# Designing a minibinder against a phytase-like domain

The starting design is a 67-residue minibinder with an N-terminal strand followed by two helices. Its target is a phytase-like domain-containing protein from Chloroflexota.

Target sequence: MEGEAGRRYHLYDRSDQLLLVADQGSPWLPEAPQVLFARPDGERVATMDLPRPDDRRPDKKQNYAVIYEHAVYALITALDLSSGTGALRPPPAAAGATFDRLVIEVEGQKWLGLCWTGGEGPLLILYDIEASDLSPSVDAEAADLPEPIGLLEVGTGDFDFDLTLPAGRLAQGPLLGLALVFLVDGIAP

Starting design: SPLDVLHVIANPPERKNPTPQERADSREFRELKGEYRMALYAGKDFPPEKYARLKELYEKVKAYAKQ

Here is the predicted structure of the unmutated complex.
């Protein structure tokens, strides 16, 4: 289906310097849905494959691979637990969420992202939990979650999102961060 | 520990200078979207008129990004 222009995101550092651009669904890419990541000068540096619309079913995991330098840099698995009545209440379908947690495999690390949206609270909270149990009743409800290592929040001023990541933990932190923004914003109404 | 702080603009207008109305609509959309999600997570009703406004703003903001 010939759709509308795809989603586009500009990511800046704290000095307002543009670092990275994500662009989805140029009308010229309808056959292979993906997000293209580019430097400000237009040099393409990475992609993230998206599930085709006909492969997006409520009973399937959604896997998003970020390809950088011809290899999988990050693998993000979105889990929609709403059909299983998990302990975390997933965002209701009216909020556009198709998942309530992300399992992020990046640079030999495994992080848990909880999609915990609302008002002035975080949109996504990141935890450094290796080999975390995917059970929502055990891992996500407990006050025993470790300190967050990152946050995605509604932006201040003219920004739509603010993202906090641990400095020096990732070689391509902005790339992972922008991929996460794309995914979280994509579940909005 | 040291943190990297990053900022993101979603679907920036193709025009360099969005109008004051476009900026106001985008701000209202973000605020109302947050309010809606908060109500849903708390199991509270969200007024139908606000939901209608949220949908209207979504279409406007999406349209601005395409121009």
């Amino acid at each position: 289906m010939e759709g509308e222009a795809g989603r586009r995101y500009h990511l800046y550092d704290r000095s307002d310097q543009l670092l990275l651009v994500a662009d989805q669904g140029s009308p010229w890419l309808p056959e292979a849905p993906q997000v293209l990541f580019a430097r400000p000068d237009g040099e393409r540096v990475a992609t993230m494959d998206l599930p085709r619309p006909d492969d997006r079913r409520p009973d399937k995991k959604q896997n998003y691979a970020v390809i950088y330098e011809h290899a999988v840099y990050a693998l993000i698995t979105a889990l929609d637990l709403s059909s299983g009545t998990g302990a975390l209440r997933p965002p209701p379908a009216a909020a556009g969420a198709t998942f309530d947690r992300l399992v992020i495999e990046v640079e030999g690390q495994k992080w848990l992202g909880l999609c915990w949206t609302g008002g002035e609270g975080p949109l996504l909270i990141l935890y450094d939990i290796e080999a975390s149990d995917l059970s929502p009743s055990v891992d996500a409800e407990a006050a025993d979650l470790p300190e967050p290592i990152g946050l995605l929040e509604v932006g201040t001023g003219d920004f739509d999102f603010d993202l906090t990541l641990p400095a020096g933990r990732l070689a391509q932190g902005p790339l992972l961060g922008l991929a996460l923004v794309f995914l979280v914003d994509g579940i909005a109404p | 520990s040291p943190l990297d702080v990053l900022h993101v603009i979603a679907n920036p207008p193709e025009r360099k200078n969005p109008t004051p109305q476009e900026r106001a609509d985008s701000r209202e959309f973000r605020e109302l979207k947050g309010e809606y999600r908060m109500a849903l997570y708390a199991g509270k009703d969200f007024p139908p008129e606000k939901y209608a406004r949220l949908k209207e703003l979504y279409e406007k903001v999406k349209a601005y990004a395409k121009q």

The binder's strand lies between two stretches of the target, making backbone hydrogen bonds with Arg8 to Arg14 on one side and Asp160 to Ala167 on the other. Binder Leu6 and Val8 face hydrophobic target residues, while the first helix forms salt bridges to the target's Asp160 and Asp185.

All structures and binding effects described here come from computation, with no measurement behind them. Each trial is compared with the parent, the best design up to that point.

## Trial 1: I9V + A10K

I9V + A10K comes out ahead in the prediction and becomes the parent. Both positions lie on the binder's strand. Val9 keeps the backbone bond to target His10 and the packing on Tyr12, but no longer reaches Phe159. Lys10 extends to the target's Arg7 and forms a salt bridge with Asp185, while its backbone partner switches from Asp160 to Phe159.

The new charge pair is a plausible benefit. However, the whole pose shifts, and this trial cannot divide the credit between the changes.

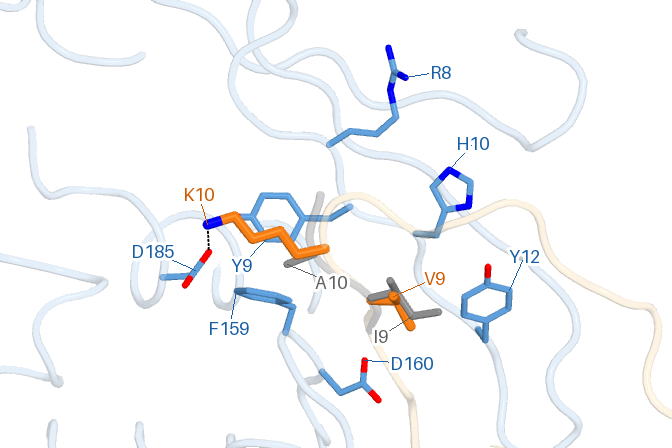
I9V + A10K near target Tyr12, Phe159, Asp160 and Asp185, with old side chains gray, new ones orange and target residues blue. These views use one predicted model apiece and draw its polar contacts as dashes; the text follows the consensus of the predictions, so the two can differ.

## Trial 2: V8I + S26H + R37K

With V8I + S26H + R37K, the prediction stays about level, and the parent stands. Ile8 keeps valine's contacts with target Tyr9, Leu11, Phe161, Leu178 and Val181 and adds Leu163. On the first helix, His26 only grazes target Thr156, and Lys37 touches Glu153 without arginine's salt bridge. Backbone bonds to target Arg14 are also lost. Isoleucine seems to fit, though gains and losses may cancel.

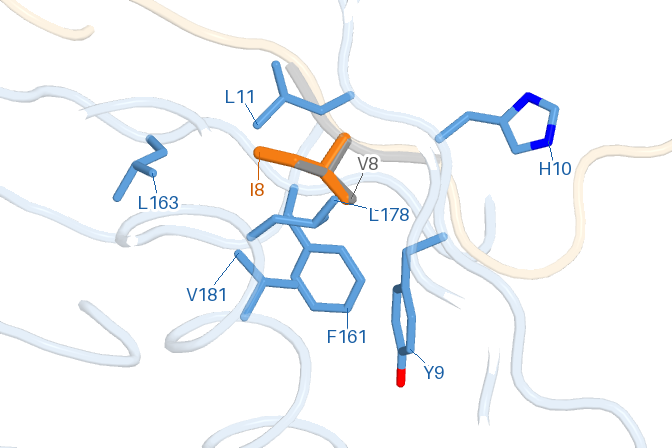
V8I among target Tyr9, Leu11, Phe161, Leu163, Leu178 and Val181.

## Trial 3: L3W

L3W puts the design ahead in the prediction and is carried forward. At the start of the binder's strand, leucine packs only against target Thr164. Tryptophan spreads over Ile149, Leu165 and Pro166 as well, preserving the backbone bond to Arg14. Its broad ring probably helps by covering nonpolar surface that leucine leaves exposed.

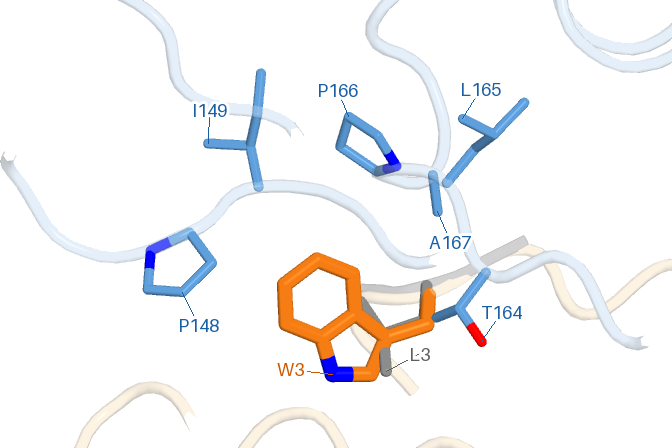
L3W beside target Ile149, Thr164, Leu165 and Pro166.

## Trial 4: V9I

Restoring isoleucine with V9I comes out behind in the prediction, so valine stays. The larger side chain regains target Phe159, but the neighboring backbone rearranges: binder Val8 and Lys10 bond to target Asp160, and Lys10 loses its bond to Phe159.

This isolates one change from Trial 1. The smaller valine appears to permit a more favorable strand pairing, even though it touches less of the target.

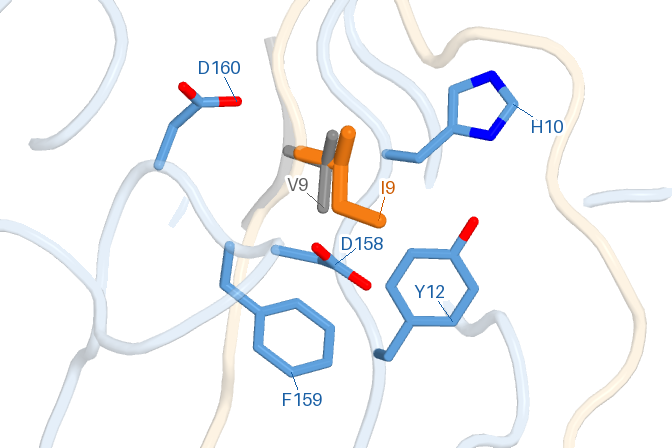
V9I near target His10, Tyr12, Phe159 and Asp160.

## Trial 5: G34A

G34A comes out ahead in the prediction, giving a new parent. Gly34, in the binder's first helix, makes only glancing contact with target Thr164, whereas alanine's methyl group rests against it. Alanine also favors helices more than glycine does, so the gain may reflect a filled gap, a steadier helix or both.

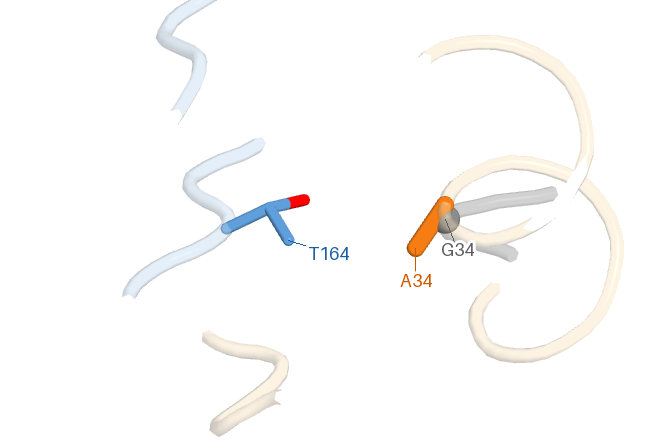
G34A opposite target Thr164.

## Trial 6: R37A

The prediction is essentially unmoved by R37A, which is not kept. Arg37, on the first helix, forms a salt bridge with target Glu153; alanine merely brushes Glu153 and Leu151. The bridge seems to contribute little, perhaps because water competes well for charges at a protein's surface.

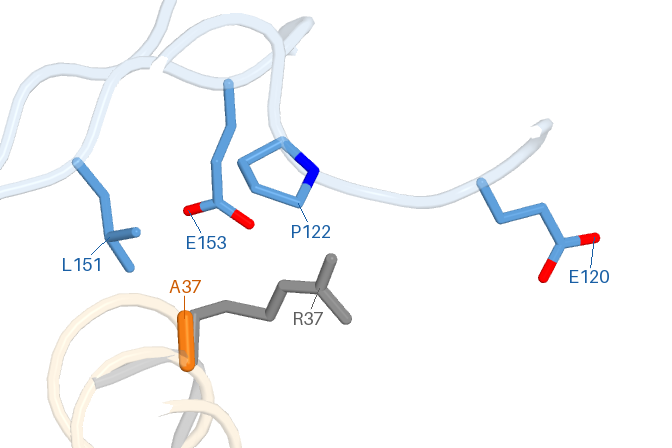
R37A near target Leu151 and Glu153.

## Trial 7: L6N + M38S

L6N + M38S falls far behind in the prediction and is dropped. On the strand, Asn6 still touches target Leu11 and Leu163 and adds a hydrogen bond to the backbone of Tyr12, but it places a polar amide among greasy side chains. On the helix, Met38 covers target Pro148 through Leu151 and Thr164, while Ser38 holds no lasting contact. The pose shifts too.

Lost hydrophobic packing is the likely cause, although either change could account for most of it.

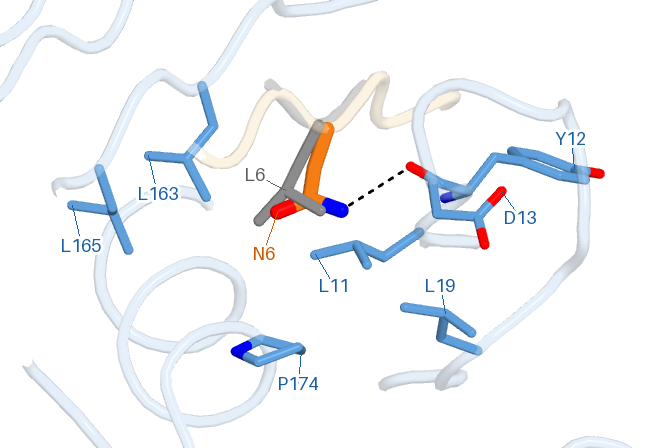
L6N near target Leu11, Tyr12, Asp13 and Leu163.

## Trial 8: H7F

H7F comes out behind its parent in the prediction, and histidine remains. This strand residue packs on target Tyr12 and hydrogen-bonds to Asp16. Phenylalanine cannot make that side-chain bond and instead meets Asp13, Arg14, Phe159 and Asp162, a largely charged setting for a nonpolar ring.

Binder Lys10 also trades its backbone bond with target Phe159 for one with Asp160, as in Trial 4. The recurrence suggests that this pairing is less favorable.

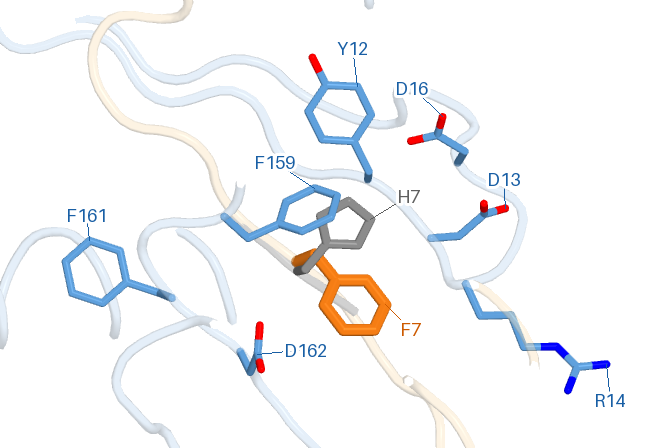
H7F among target Tyr12, Arg14, Asp16, Phe159 and Asp162.

## Trial 9: R37Y

R37Y runs about even in the prediction, leaving the parent in place. Tyrosine gives up the salt bridge to target Glu153 but still packs there, reaches Pro122 and hydrogen-bonds to the backbone of Glu120. With arginine, alanine and tyrosine faring alike, this helix position looks tolerant.

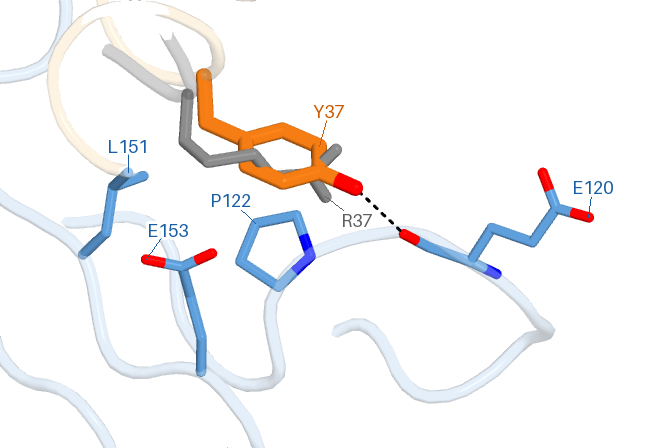
R37Y beside target Glu120, Pro122 and Glu153.

## Trial 10: A34H

With A34H, the design comes out far behind in the prediction, so alanine is retained. Histidine keeps contact with target Thr164 and even hydrogen-bonds to it. Elsewhere, binder His7 and Arg23 lose their bonds to target Asp16, and Arg27 loses Ser15, although Arg30 gains a bridge to Asp16.

The local contacts do not explain so large a loss. One inference is that the space between helix and target suits a methyl group but is too tight for a ring.

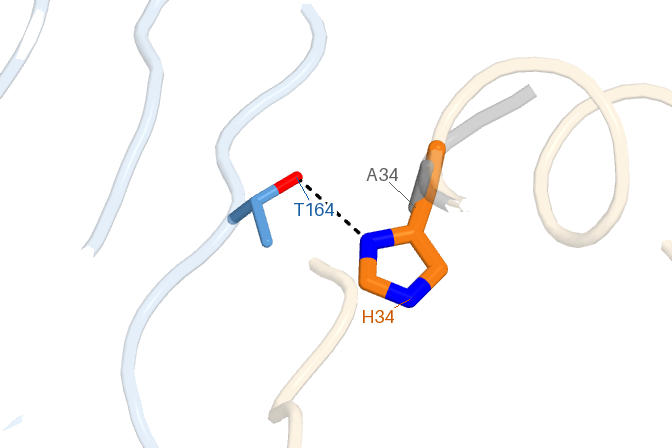
A34H next to target Thr164.

## Trial 11: K62R

K62R comes out neither ahead nor behind in the prediction and is set aside. Lys62, on the second helix, only skims target Thr156, and arginine finds no steady partner. Binder Ala34 slips out of contact with target Thr164 without evident cost, hinting that this contact is not the whole of alanine's benefit.

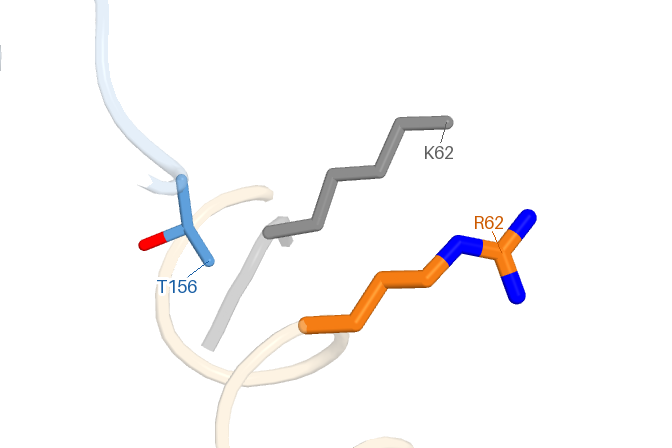
K62R near target Thr156.

## Trial 12: P2Y + A34L + A42H

The combination P2Y + A34L + A42H lands far behind in the prediction and is discarded. Each new residue keeps its predecessor's partner on the target: Tyr2, near the N-terminus, bonds through its backbone to Ala167, while helix residues Leu34 and His42 pack on Thr164 and Glu147. Binder His7 moves from target Tyr12 and Asp16 toward Phe159 and Asp162.

Crowding at position 34 would agree with Trial 10, but the other changes cannot be excluded.

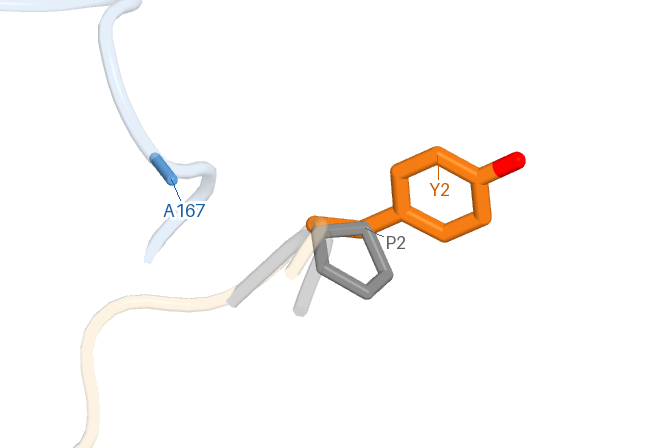
P2Y beside target Ala167.

## Trial 13: V8K + V9L

V8K + V9L comes out far behind in the prediction, and the parent is kept. The variant cannot be placed reliably on the target, so its contacts are unknown. In the parent, Val8 sits among target Tyr9, Leu11, Phe161, Leu178 and Val181, where burying a lysine's charge should be costly. Leucine adds bulk at position 9, where isoleucine already trails valine. Both changes also replace a residue that strongly favors strands.

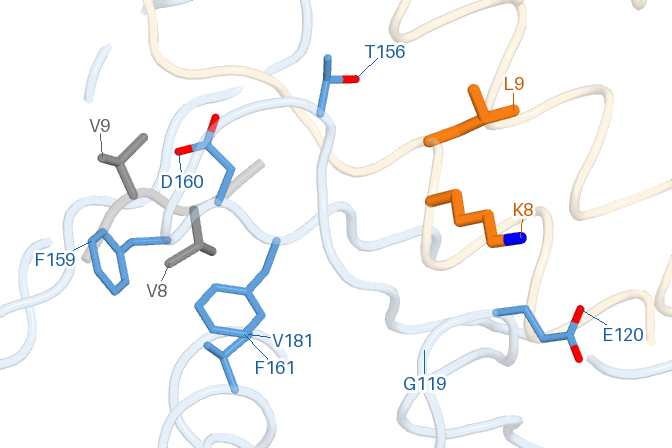
V8K + V9L laid onto the parent's pose, with target residues including Phe159, Asp160, Phe161 and Val181.

## Trial 14: W3I + L6M + E59A

W3I + L6M + E59A moves ahead in the prediction and becomes the parent. Ile3 keeps target Thr164 and the backbone bond to Arg14 but gives up Ile149 and Pro166. Met6 retains target Leu11 and Leu163, leaves Asp13 and reaches Leu165 and Pro174. Position 59, on the second helix, has no steady target contact before or after. Binder Arg27 and Arg30 gain salt bridges to target Asp16 as His7 loses it.

Methionine's flexible reach into the hydrophobic patch is an attractive explanation, but no trial tests it alone. Tryptophan at position 3 is evidently dispensable in this combination.

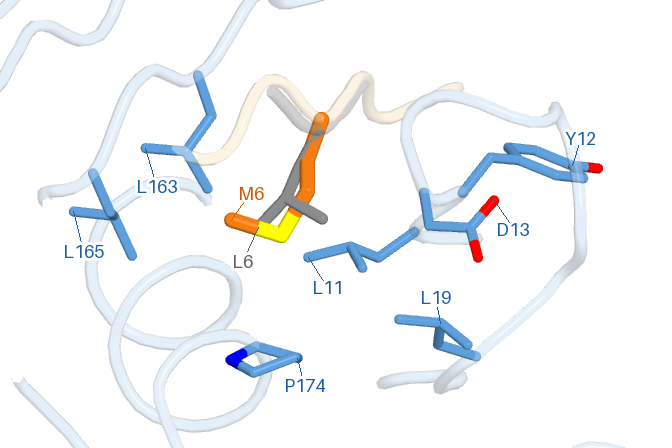
L6M among target Leu11, Leu163, Leu165 and Pro174.

## Trial 15: Q67R

Q67R leaves the prediction about where it is and is not adopted. Neither glutamine nor arginine at the binder's C-terminus holds a contact with the target, so the added charge has no apparent partner.

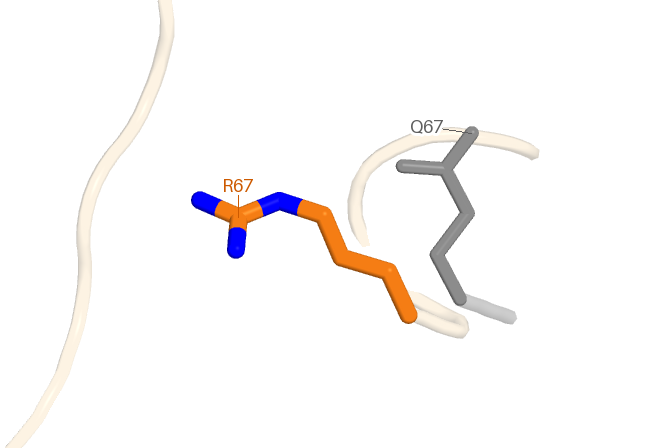
Q67R, with no target residue close enough to draw.

## Trial 16: D4V + R23Y + R37Y

D4V + R23Y + R37Y comes out behind in the prediction, so the parent stays. On the strand, Val4 packs on target Leu165 but loses aspartate's salt bridge to Arg14. Binder Ile3 and Val5 also lose their backbone bonds to Arg14, and Met6 loses target Pro174. On the helix, Tyr23 settles against target Asp16, and Tyr37 trades polar bonds to Glu120 and Glu153 for wider packing.

Since R37Y alone is neutral in an earlier parent, suspicion falls on the other changes, particularly D4V and the loosened hold on Arg14.

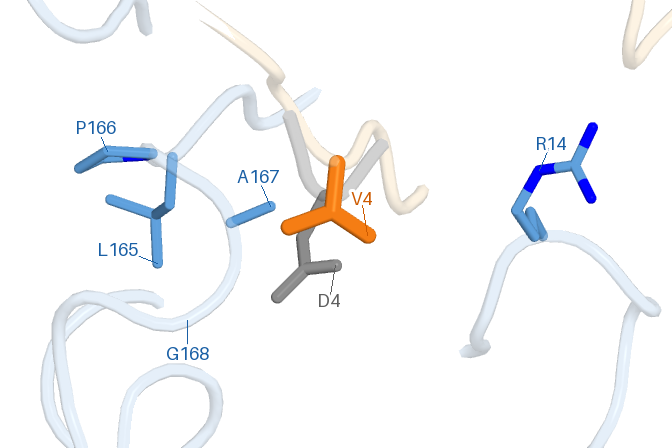
D4V near target Arg14, Leu165 and Ala167.

## The final design

The best design overall comes from Trial 14. It carries L3I + L6M + I9V + A10K + G34A + E59A relative to the start and comes out far ahead of it in the prediction, with a confidently modelled interface.

Final design: SPIDVMHVVKNPPERKNPTPQERADSREFRELKAEYRMALYAGKDFPPEKYARLKELYAKVKAYAKQ

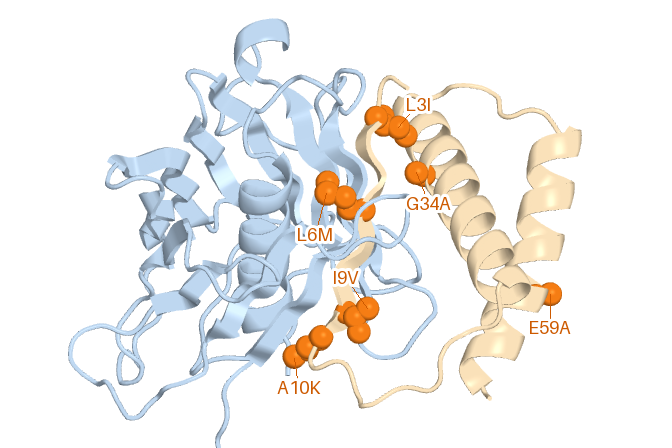
The final complex, with the target pale blue, the binder pale orange and side chains that differ from the start as orange spheres.

## What this target wants from a binder

The predictions favor a strand paired on both sides, with hydrophobic side chains at binder positions 6 and 8. Met6 reaches target Leu11, Leu163, Leu165 and Pro174, while valine, or possibly isoleucine, fills the neighboring site around Phe161, Leu178 and Val181. Position 3 prefers tryptophan to leucine, though isoleucine serves in the final combination. Valine is favored over isoleucine at 9, and histidine over phenylalanine at 7. Asp4 and Lys10 supply charges matched to target Arg14 and Asp185, although neither is tested alone.

On the first helix, the predictions favor a small alanine at 34 and support keeping Met38 over the target's Pro148 to Leu151. Positions 37, 62 and 67 tolerate the replacements tried. The choices to avoid appear to be bulk at 34 or 9, polar or charged groups at 6, 8 or 38, and changes that disturb the strand's backbone bonds to target Arg14 and Phe159.